Engineer: A lysine near the C-terminus of our target, a heme-binding protein, sits among acidic and hydrophobic residues. What suits such a surface?

Target: MMIISIRGGLMYKKDVLSLDQVRESMDSMLNKGLEEPNRPIAIAILDDNTNLLNYARMDGCRLNPQGVAIRKAYTAVMFGQNSSDFAQRLKNENRQVTDFGNPSLVAVKGGVVVMSSNGDILGGIGVSGLTAEEDEEIALLGLKALDI

Starting antibody Fv: VH: DVQLQESGPSLVKPSQTLSLTCSVTGDSITYRFNSWIRKFPGNRLEYMGYVIYSDRTAYNPSLKSRISITRDTSKNQYYLDLNSVTTEDTATYYCANIVTRYWGQGTLVTVSA VL: DIVLTQSPATLSVTPGNSVSLSCRASQSIIRFLHWYQQKSHESPRLLIKFANKLMSGIPSRFSGSGSGTDFTLSINSVETEDFGMYFCQQTVGAIDTFGGGTKLEIK

The two are predicted to dock like this:
């Protein structure tokens, strides 16, 4: 008899955001934004591979916020930290976002990383169209609605 | 199993600083809304504030000049400092995470001379 | 500050009967309303999150409804273990707030 420990496949499992979680998060952030329809926002939710899970914009949202919302979420996923923290890190290190050679990055508040309790990146949320602080507050509301 | 446990003094004199520690096991505090909540005599609950990733804080405006919430992720602990306490700060203090899924057992803090 | 007003303050009920507890917000909180039960000398226990999502391990006789400003916690066929304090909490504002509570007691 051979003494060999036989193990099954070494596939790993990971948690991913569900459609229900994403819809609840988007709905909550949109409801918040629609309290002020004359101050339109754009909202993006990405998965851990930076693929788009959901996107919405309020009527009248200008072109720049539409793209910046996606870049804020992208930055949060790529660095595993809120875009505000990325911005502060660059300032502390005396670096510019262009040092990374990635035009999709942005060093402005409003991108929030979605992390599991054990530190796995699940995705990111990006909001743009208001002040940087207000954008981040709405993104944090979306994080609460994901119910991680 | 996630557990939160408050520790600190049960008696504090007026004008002193109330300092409490929340020790967390079974979950990392790093990516949570690390919160303090207190329950006054008469069953009124008051949310005091939180600290979240990157040490971002939010405090109840009624406490903003007196409150500080900090954390040490290497110890998986977070802390409450409440300055200049009065007898009106007598309450049971709870640590909890958002959306308050897990609460500590609570610690009664009495403020009296 | 978002004020949550719970009513009634006290509700006396005979086990087996059904009850409804009200929580009203001073402004819209969307569905960011959570219900807790607290028994004497215990920490609050989360029953319902986001207005109507029953927590795992909570009996199905508990249910929640509402959105915006008016919310209801319903207990179908109250059992003796259900007596205690019930609180609502909102998490949409910059700082959470709680209602004043409803005491559910045996009639």

Analyst: That is Lys144. All structures and binding outcomes here are computed, with nothing measured experimentally. Numbering is sequential along each chain; antibody residues are marked heavy-chain or light-chain, and the rest are the target's.

Engineer: What about light-chain K53R, in CDR-L2, where the lysine only grazes Glu24?

Analyst: It brings a large predicted gain and becomes the current lead. Arginine forms a salt bridge with Glu24, and light-chain Arg31 gains one with Asp27. The longer, broader side chain probably reaches this acidic helix more easily.

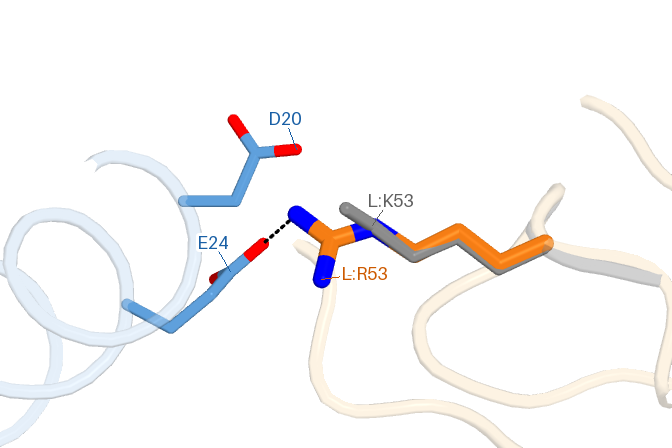
Light-chain K53R near Asp20 and Glu24, with the old binder overlaid on the new pose: old side chain gray, new orange, target blue. In every panel, a dashed line is a polar contact in that particular model; some don't hold up in repeat predictions, and the text doesn't count them.

Engineer: And light-chain A94Y, in CDR-L3? The alanine's backbone hydrogen-bonds to Lys144.

Analyst: That is predicted to be advantageous and joins the current lead. Tyrosine trades that bond for packing against Lys32, Glu137 and Leu141, apparently covering surface alanine cannot reach.

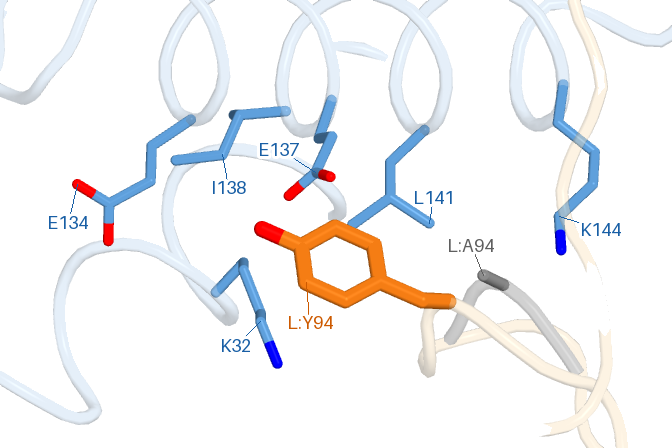
Light-chain A94Y with Lys32, Glu137, Leu141 and Lys144.

Engineer: Heavy-chain Tyr50, in CDR-H2, just brushes Leu140. What does Y50Q do?

Analyst: It is expected to hurt. Glutamine makes no lasting target contact, and light-chain contacts with Asn31 and Glu35 disappear. The tyrosine may support neighboring loops.

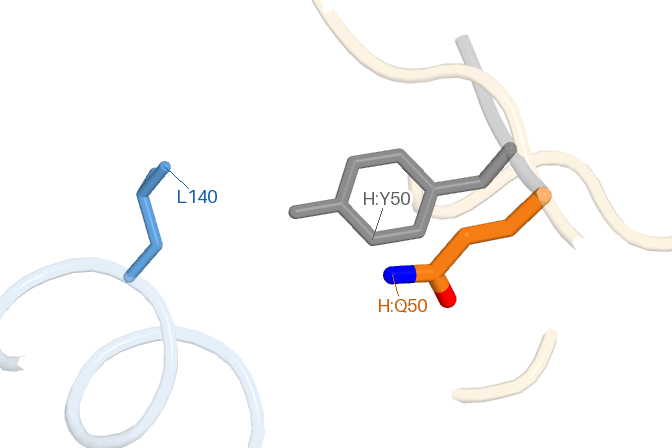
Heavy-chain Y50Q near Leu140.

Engineer: Heavy-chain V99D changes a CDR-H3 valine resting against Lys144 and Asp147. How does it fare?

Analyst: It is predicted to be tolerated, leaving the current lead in place. Aspartate loses that packing and sits near the like charge of Asp147, so the contacts don't explain the lack of a penalty.

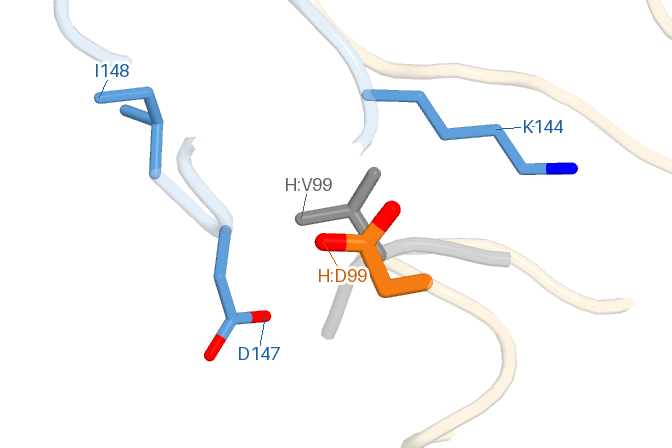
Heavy-chain V99D with Lys144, Asp147 and Ile148.

Engineer: Consider heavy-chain R56H with light-chain Y94K and D96E. The arginine forms salt bridges with Glu133 and Glu136, the tyrosine covers Leu141 and its neighbors, and the aspartate pairs with Lys144.

Analyst: The predicted loss is large. Glutamate keeps the Lys144 bridge, but histidine hardly reaches Glu136 and the new lysine finds no stable partner. Losing the aromatic packing could matter, though the effects aren't separated.

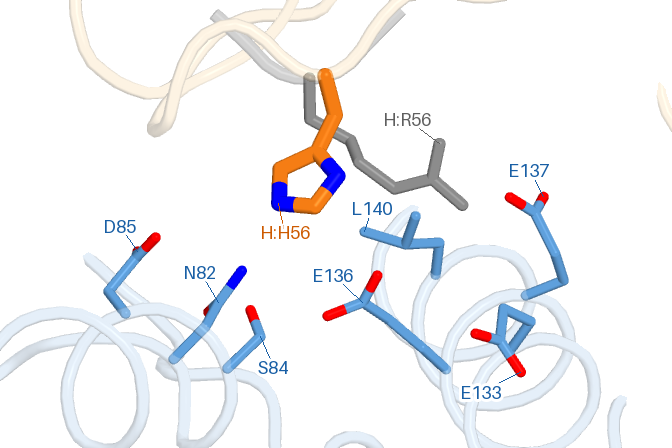
Heavy-chain R56H with Glu133, Glu136 and Leu140.

Engineer: What if light-chain Y94F removes just the hydroxyl from the ring against Lys32, Glu137 and Leu141?

Analyst: Little change is predicted, so tyrosine stays. Phenylalanine meets the same residues, suggesting the ring does the work.

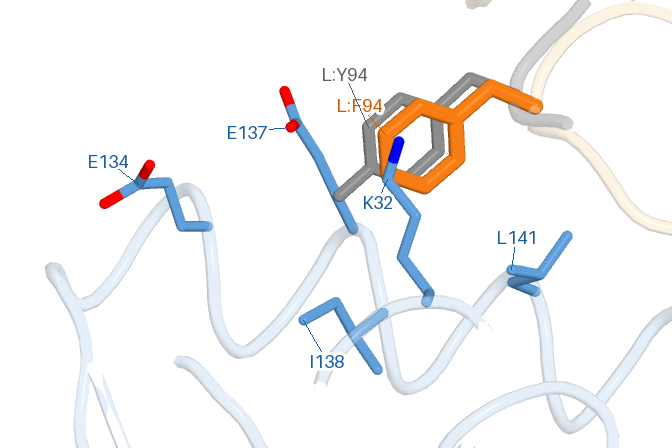
Light-chain Y94F with Lys32, Glu137 and Leu141.

Engineer: Take heavy-chain D27N and Y31F, in CDR-H1, plus light-chain V92R. The aspartate skims Ser117, the tyrosine lies on Met115 and Gly119, and the valine meets Asn31.

Analyst: This candidate is predicted to be very damaging. Asparagine loses touch, phenylalanine keeps the packing, and arginine adds a Glu35 salt bridge and a hydrogen bond to Asn31's backbone. Nearby, light-chain Gln27 loses Glu35 and light-chain Ile30 loses Asp27, so the new bonds may displace existing ones, but the cause is unclear.

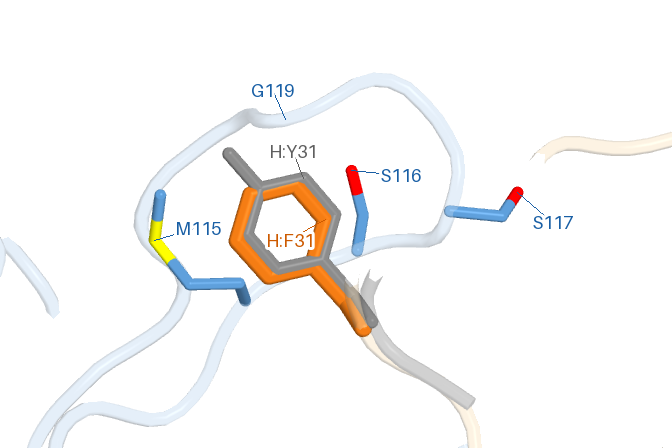
Heavy-chain Y31F with Met115, Ser117 and Gly119.

Engineer: And heavy-chain R56F alone, at the CDR-H2 arginine bridging Glu133 and Glu136?

Analyst: The prediction is neutral, and the current lead stands. Phenylalanine settles against Leu140, so hydrophobic packing plausibly offsets the lost bridges.

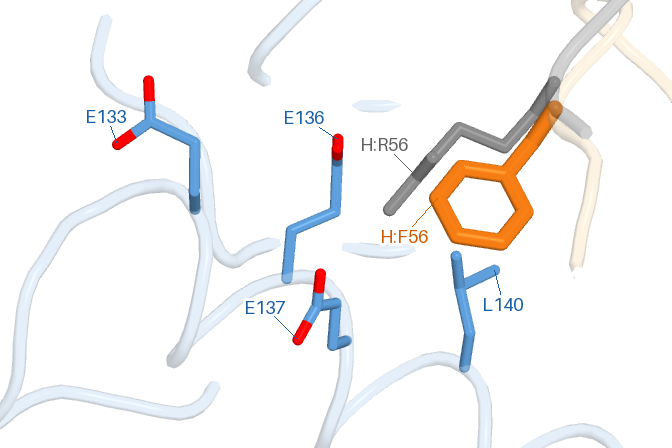
Heavy-chain R56F with Glu133, Glu136 and Leu140.

Engineer: How about heavy-chain S54D with light-chain I30T and F32N? The serine hydrogen-bonds to Asp85. In CDR-L1, the isoleucine contacts Asp27 and Asn31, and the phenylalanine Glu24, Ser28 and Ala145.

Analyst: They are expected to hurt badly. No reliable binding arrangement emerges, so new contacts can't be read. Repulsion from Asp85 and reduced hydrophobic bulk are both possible causes.

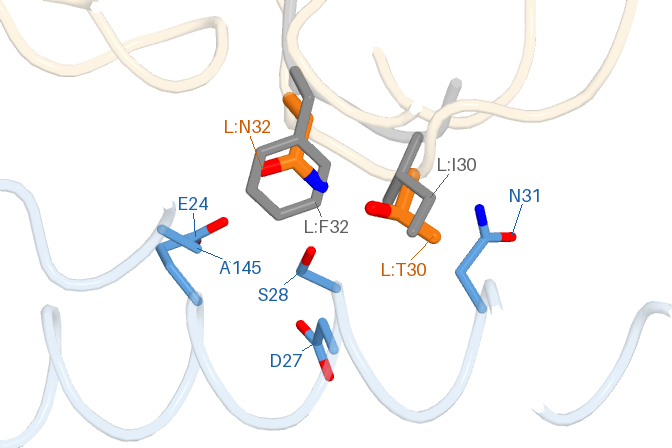
Light-chain F32N and I30T with Glu24, Asp27, Ser28, Asn31 and Ala145.

Engineer: Light-chain Y94H offers a different ring to Lys32, Glu137 and Leu141. What happens?

Analyst: A large predicted loss follows. Histidine holds none of those contacts. It is probably too small and polar for a patch that accepts tyrosine or phenylalanine.

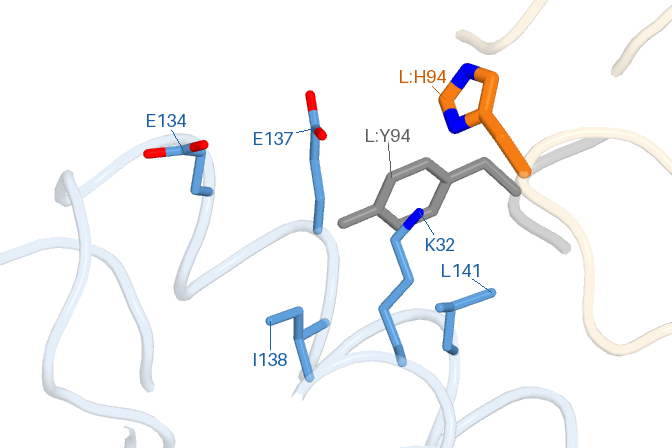
Light-chain Y94H with Lys32, Glu137 and Leu141.

Engineer: What of heavy-chain S28I, where the CDR-H1 serine lightly touches Ser117?

Analyst: It is predicted to be tolerated, without displacing the current lead. Isoleucine makes no persistent contact, which fits a position at the interface's edge.

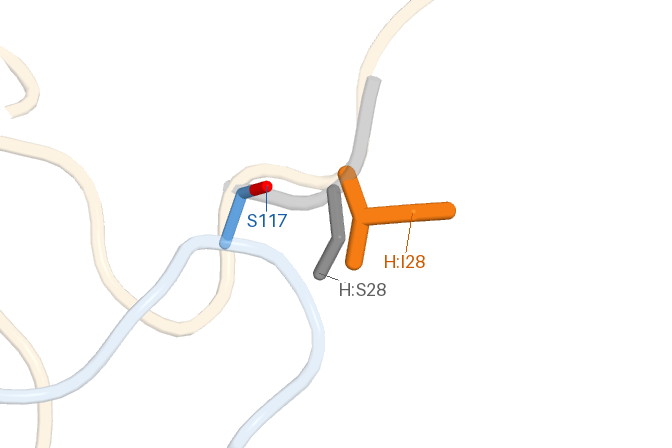
Heavy-chain S28I near Ser117.

Engineer: Suppose that serine changes by heavy-chain S28W, alongside light-chain I30T and F32T, whose original side chains lie along the helix from Glu24 to Asn31?

Analyst: The combination is predicted to be severely damaging. Tryptophan only skims Ser117, light-chain Thr30 keeps Asn31 but loses Asp27, and light-chain Thr32 disengages. Thinner CDR-L1 packing is a likely, though unisolated, cause.

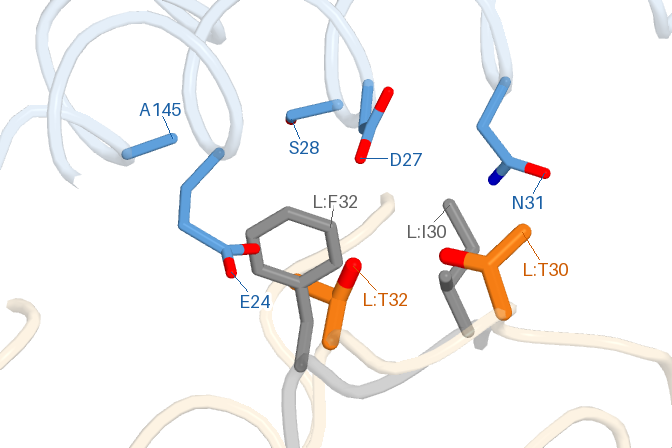
Light-chain I30T and F32T with Glu24, Asp27, Ser28, Asn31 and Ala145.

Engineer: Now heavy-chain R32I and S54G with light-chain F32W. The arginine hydrogen-bonds to Ile148's backbone and the serine to Asp85, while the phenylalanine touches Glu24, Ser28 and Ala145.

Analyst: Together they give a steep predicted loss. Both hydrogen bonds vanish, and tryptophan only grazes Glu24 and Ala145 despite its size. Any of these could contribute.

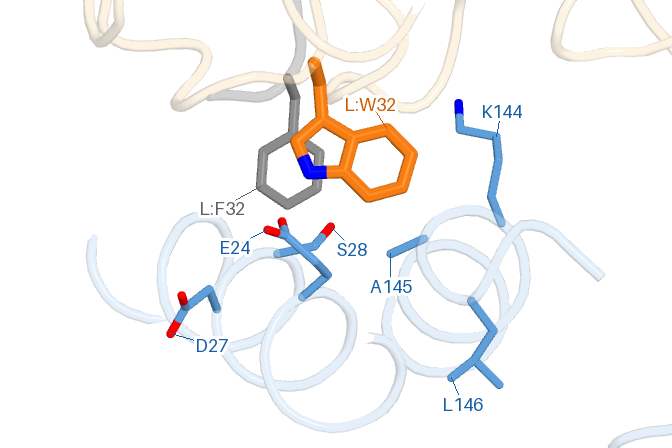
Light-chain F32W with Glu24, Ser28 and Ala145.

Engineer: What about heavy-chain Y31L, F33I and I98Q? The tyrosine covers Met115 and Gly119, the phenylalanine Leu143 and Lys144, and the isoleucine also meets Lys144.

Analyst: Expect these to hurt greatly, with no dependable complex predicted. Removing both rings and a hydrophobic neighbor of Lys144 may strip away too much packing.

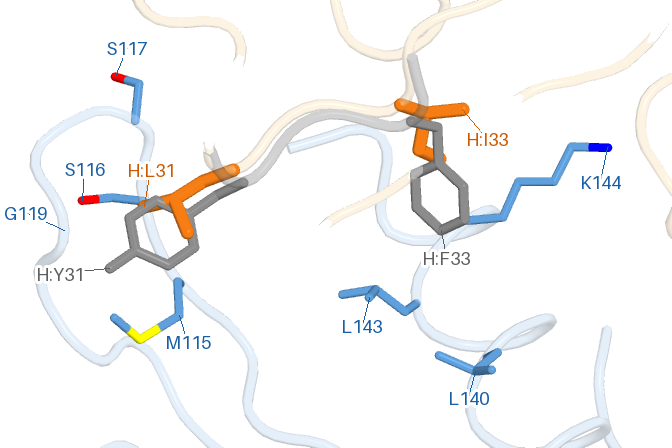
Heavy-chain Y31L and F33I with Met115, Gly119, Leu143 and Lys144.

Engineer: Heavy-chain Y50I puts an aliphatic side chain where tyrosine brushes Leu140. The result?

Analyst: It is predicted to be damaging. Like glutamine, isoleucine makes no stable target contact, and some light-chain contacts slip. Hydrophobicity alone seems insufficient; the tyrosine's shape may matter.

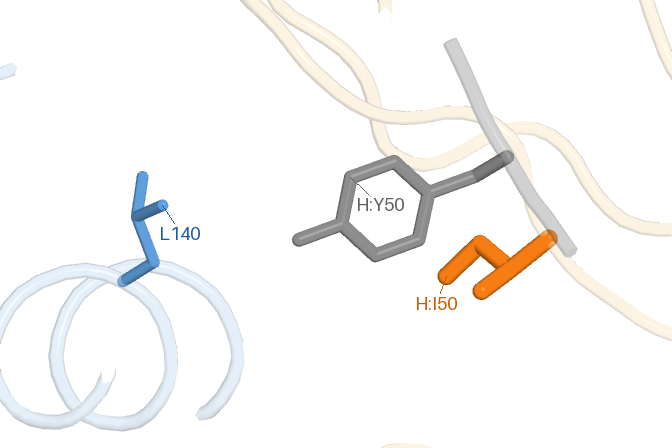
Heavy-chain Y50I near Leu140.

Engineer: And heavy-chain S28T and Y31F with light-chain I30L? The originals touch Ser117 faintly, Met115 and Gly119, and Asp27 and Asn31, respectively.

Analyst: This candidate is predicted to be tolerated, and the current lead remains. Each substitution keeps its contacts, probably because size and character change little. That makes heavy-chain Y31F a less likely cause of the earlier loss.

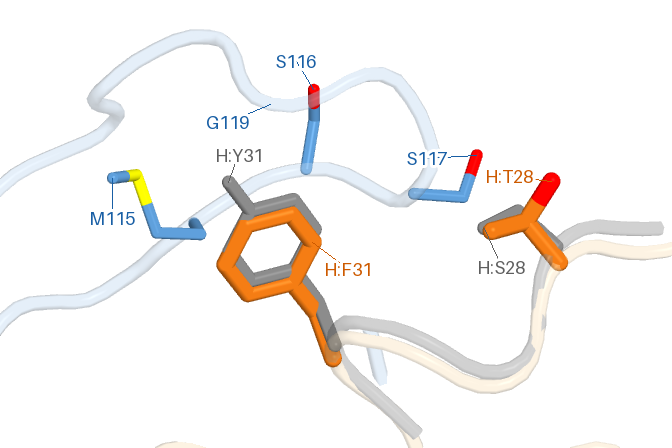
Heavy-chain Y31F and S28T with Met115, Ser117 and Gly119.

Engineer: Consider heavy-chain R56F, V99N and T100G. The arginine bridges Glu133 and Glu136, the valine rests on Lys144 and Asp147, and the threonine grazes Ile148.

Analyst: They are expected to help, and all enter the current lead. Phenylalanine lies against Glu136 and Leu140, asparagine hydrogen-bonds to Asp147 and Ile148's backbone, and glycine makes no lasting contact. Since heavy-chain R56F alone is neutral, the CDR-H3 changes probably contribute, perhaps with glycine letting the loop position asparagine, but neither is isolated.

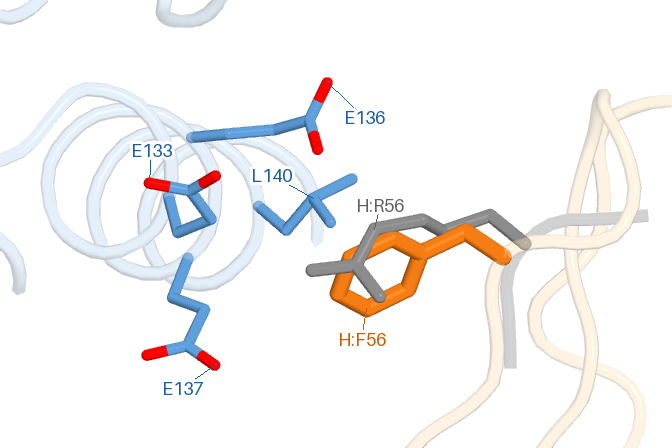
Heavy-chain R56F with Glu133, Glu136 and Leu140.

Engineer: Which design is best overall?

Analyst: That one, with a large predicted gain over the start. It carries light-chain K53R and A94Y, and heavy-chain R56F, V99N and T100G.

Final design: VH: DVQLQESGPSLVKPSQTLSLTCSVTGDSITYRFNSWIRKFPGNRLEYMGYVIYSDFTAYNPSLKSRISITRDTSKNQYYLDLNSVTTEDTATYYCANINGRYWGQGTLVTVSA VL: DIVLTQSPATLSVTPGNSVSLSCRASQSIIRFLHWYQQKSHESPRLLIKFANRLMSGIPSRFSGSGSGTDFTLSINSVETEDFGMYFCQQTVGYIDTFGGGTKLEIK

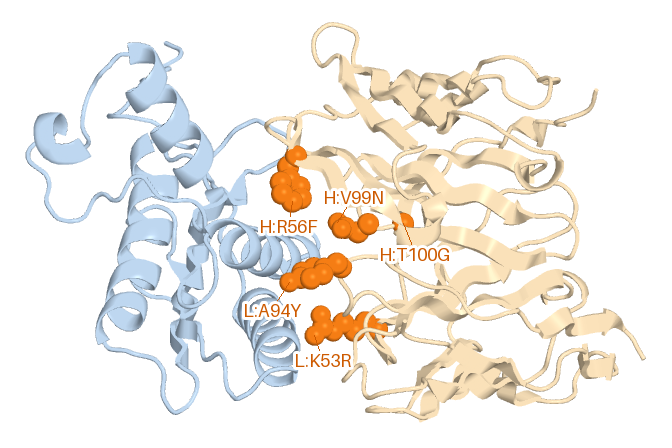
The final complex, target pale blue and binder pale orange, with side chains that differ from the start as orange spheres.

Engineer: So what does this target want?

Analyst: The predictions favor complementary charges around aromatic packing. Light-chain Arg53 and Arg31 face the acidic Glu24 and Asp27 patch, and light-chain Asp96 pairs with Lys144. Light-chain Lys49 and heavy-chain Arg101 meet Asp147, while heavy-chain Asn99, Arg32 and Ser54 supply hydrogen bonds to Asp147, Ile148 and Asp85.

For packing, they favor tyrosine or phenylalanine at light-chain 94 and heavy-chain 31, and isoleucine or leucine at light-chain 30. Keep heavy-chain Tyr50. Light-chain Phe32 and heavy-chain Phe33 also look worth keeping, though they change only in combinations. Heavy-chain 56 accepts arginine or phenylalanine.

Avoid histidine at light-chain 94, glutamine or isoleucine at heavy-chain 50, and combinations that shrink the CDR-L1 packing residues or strip the CDR-H1 rings.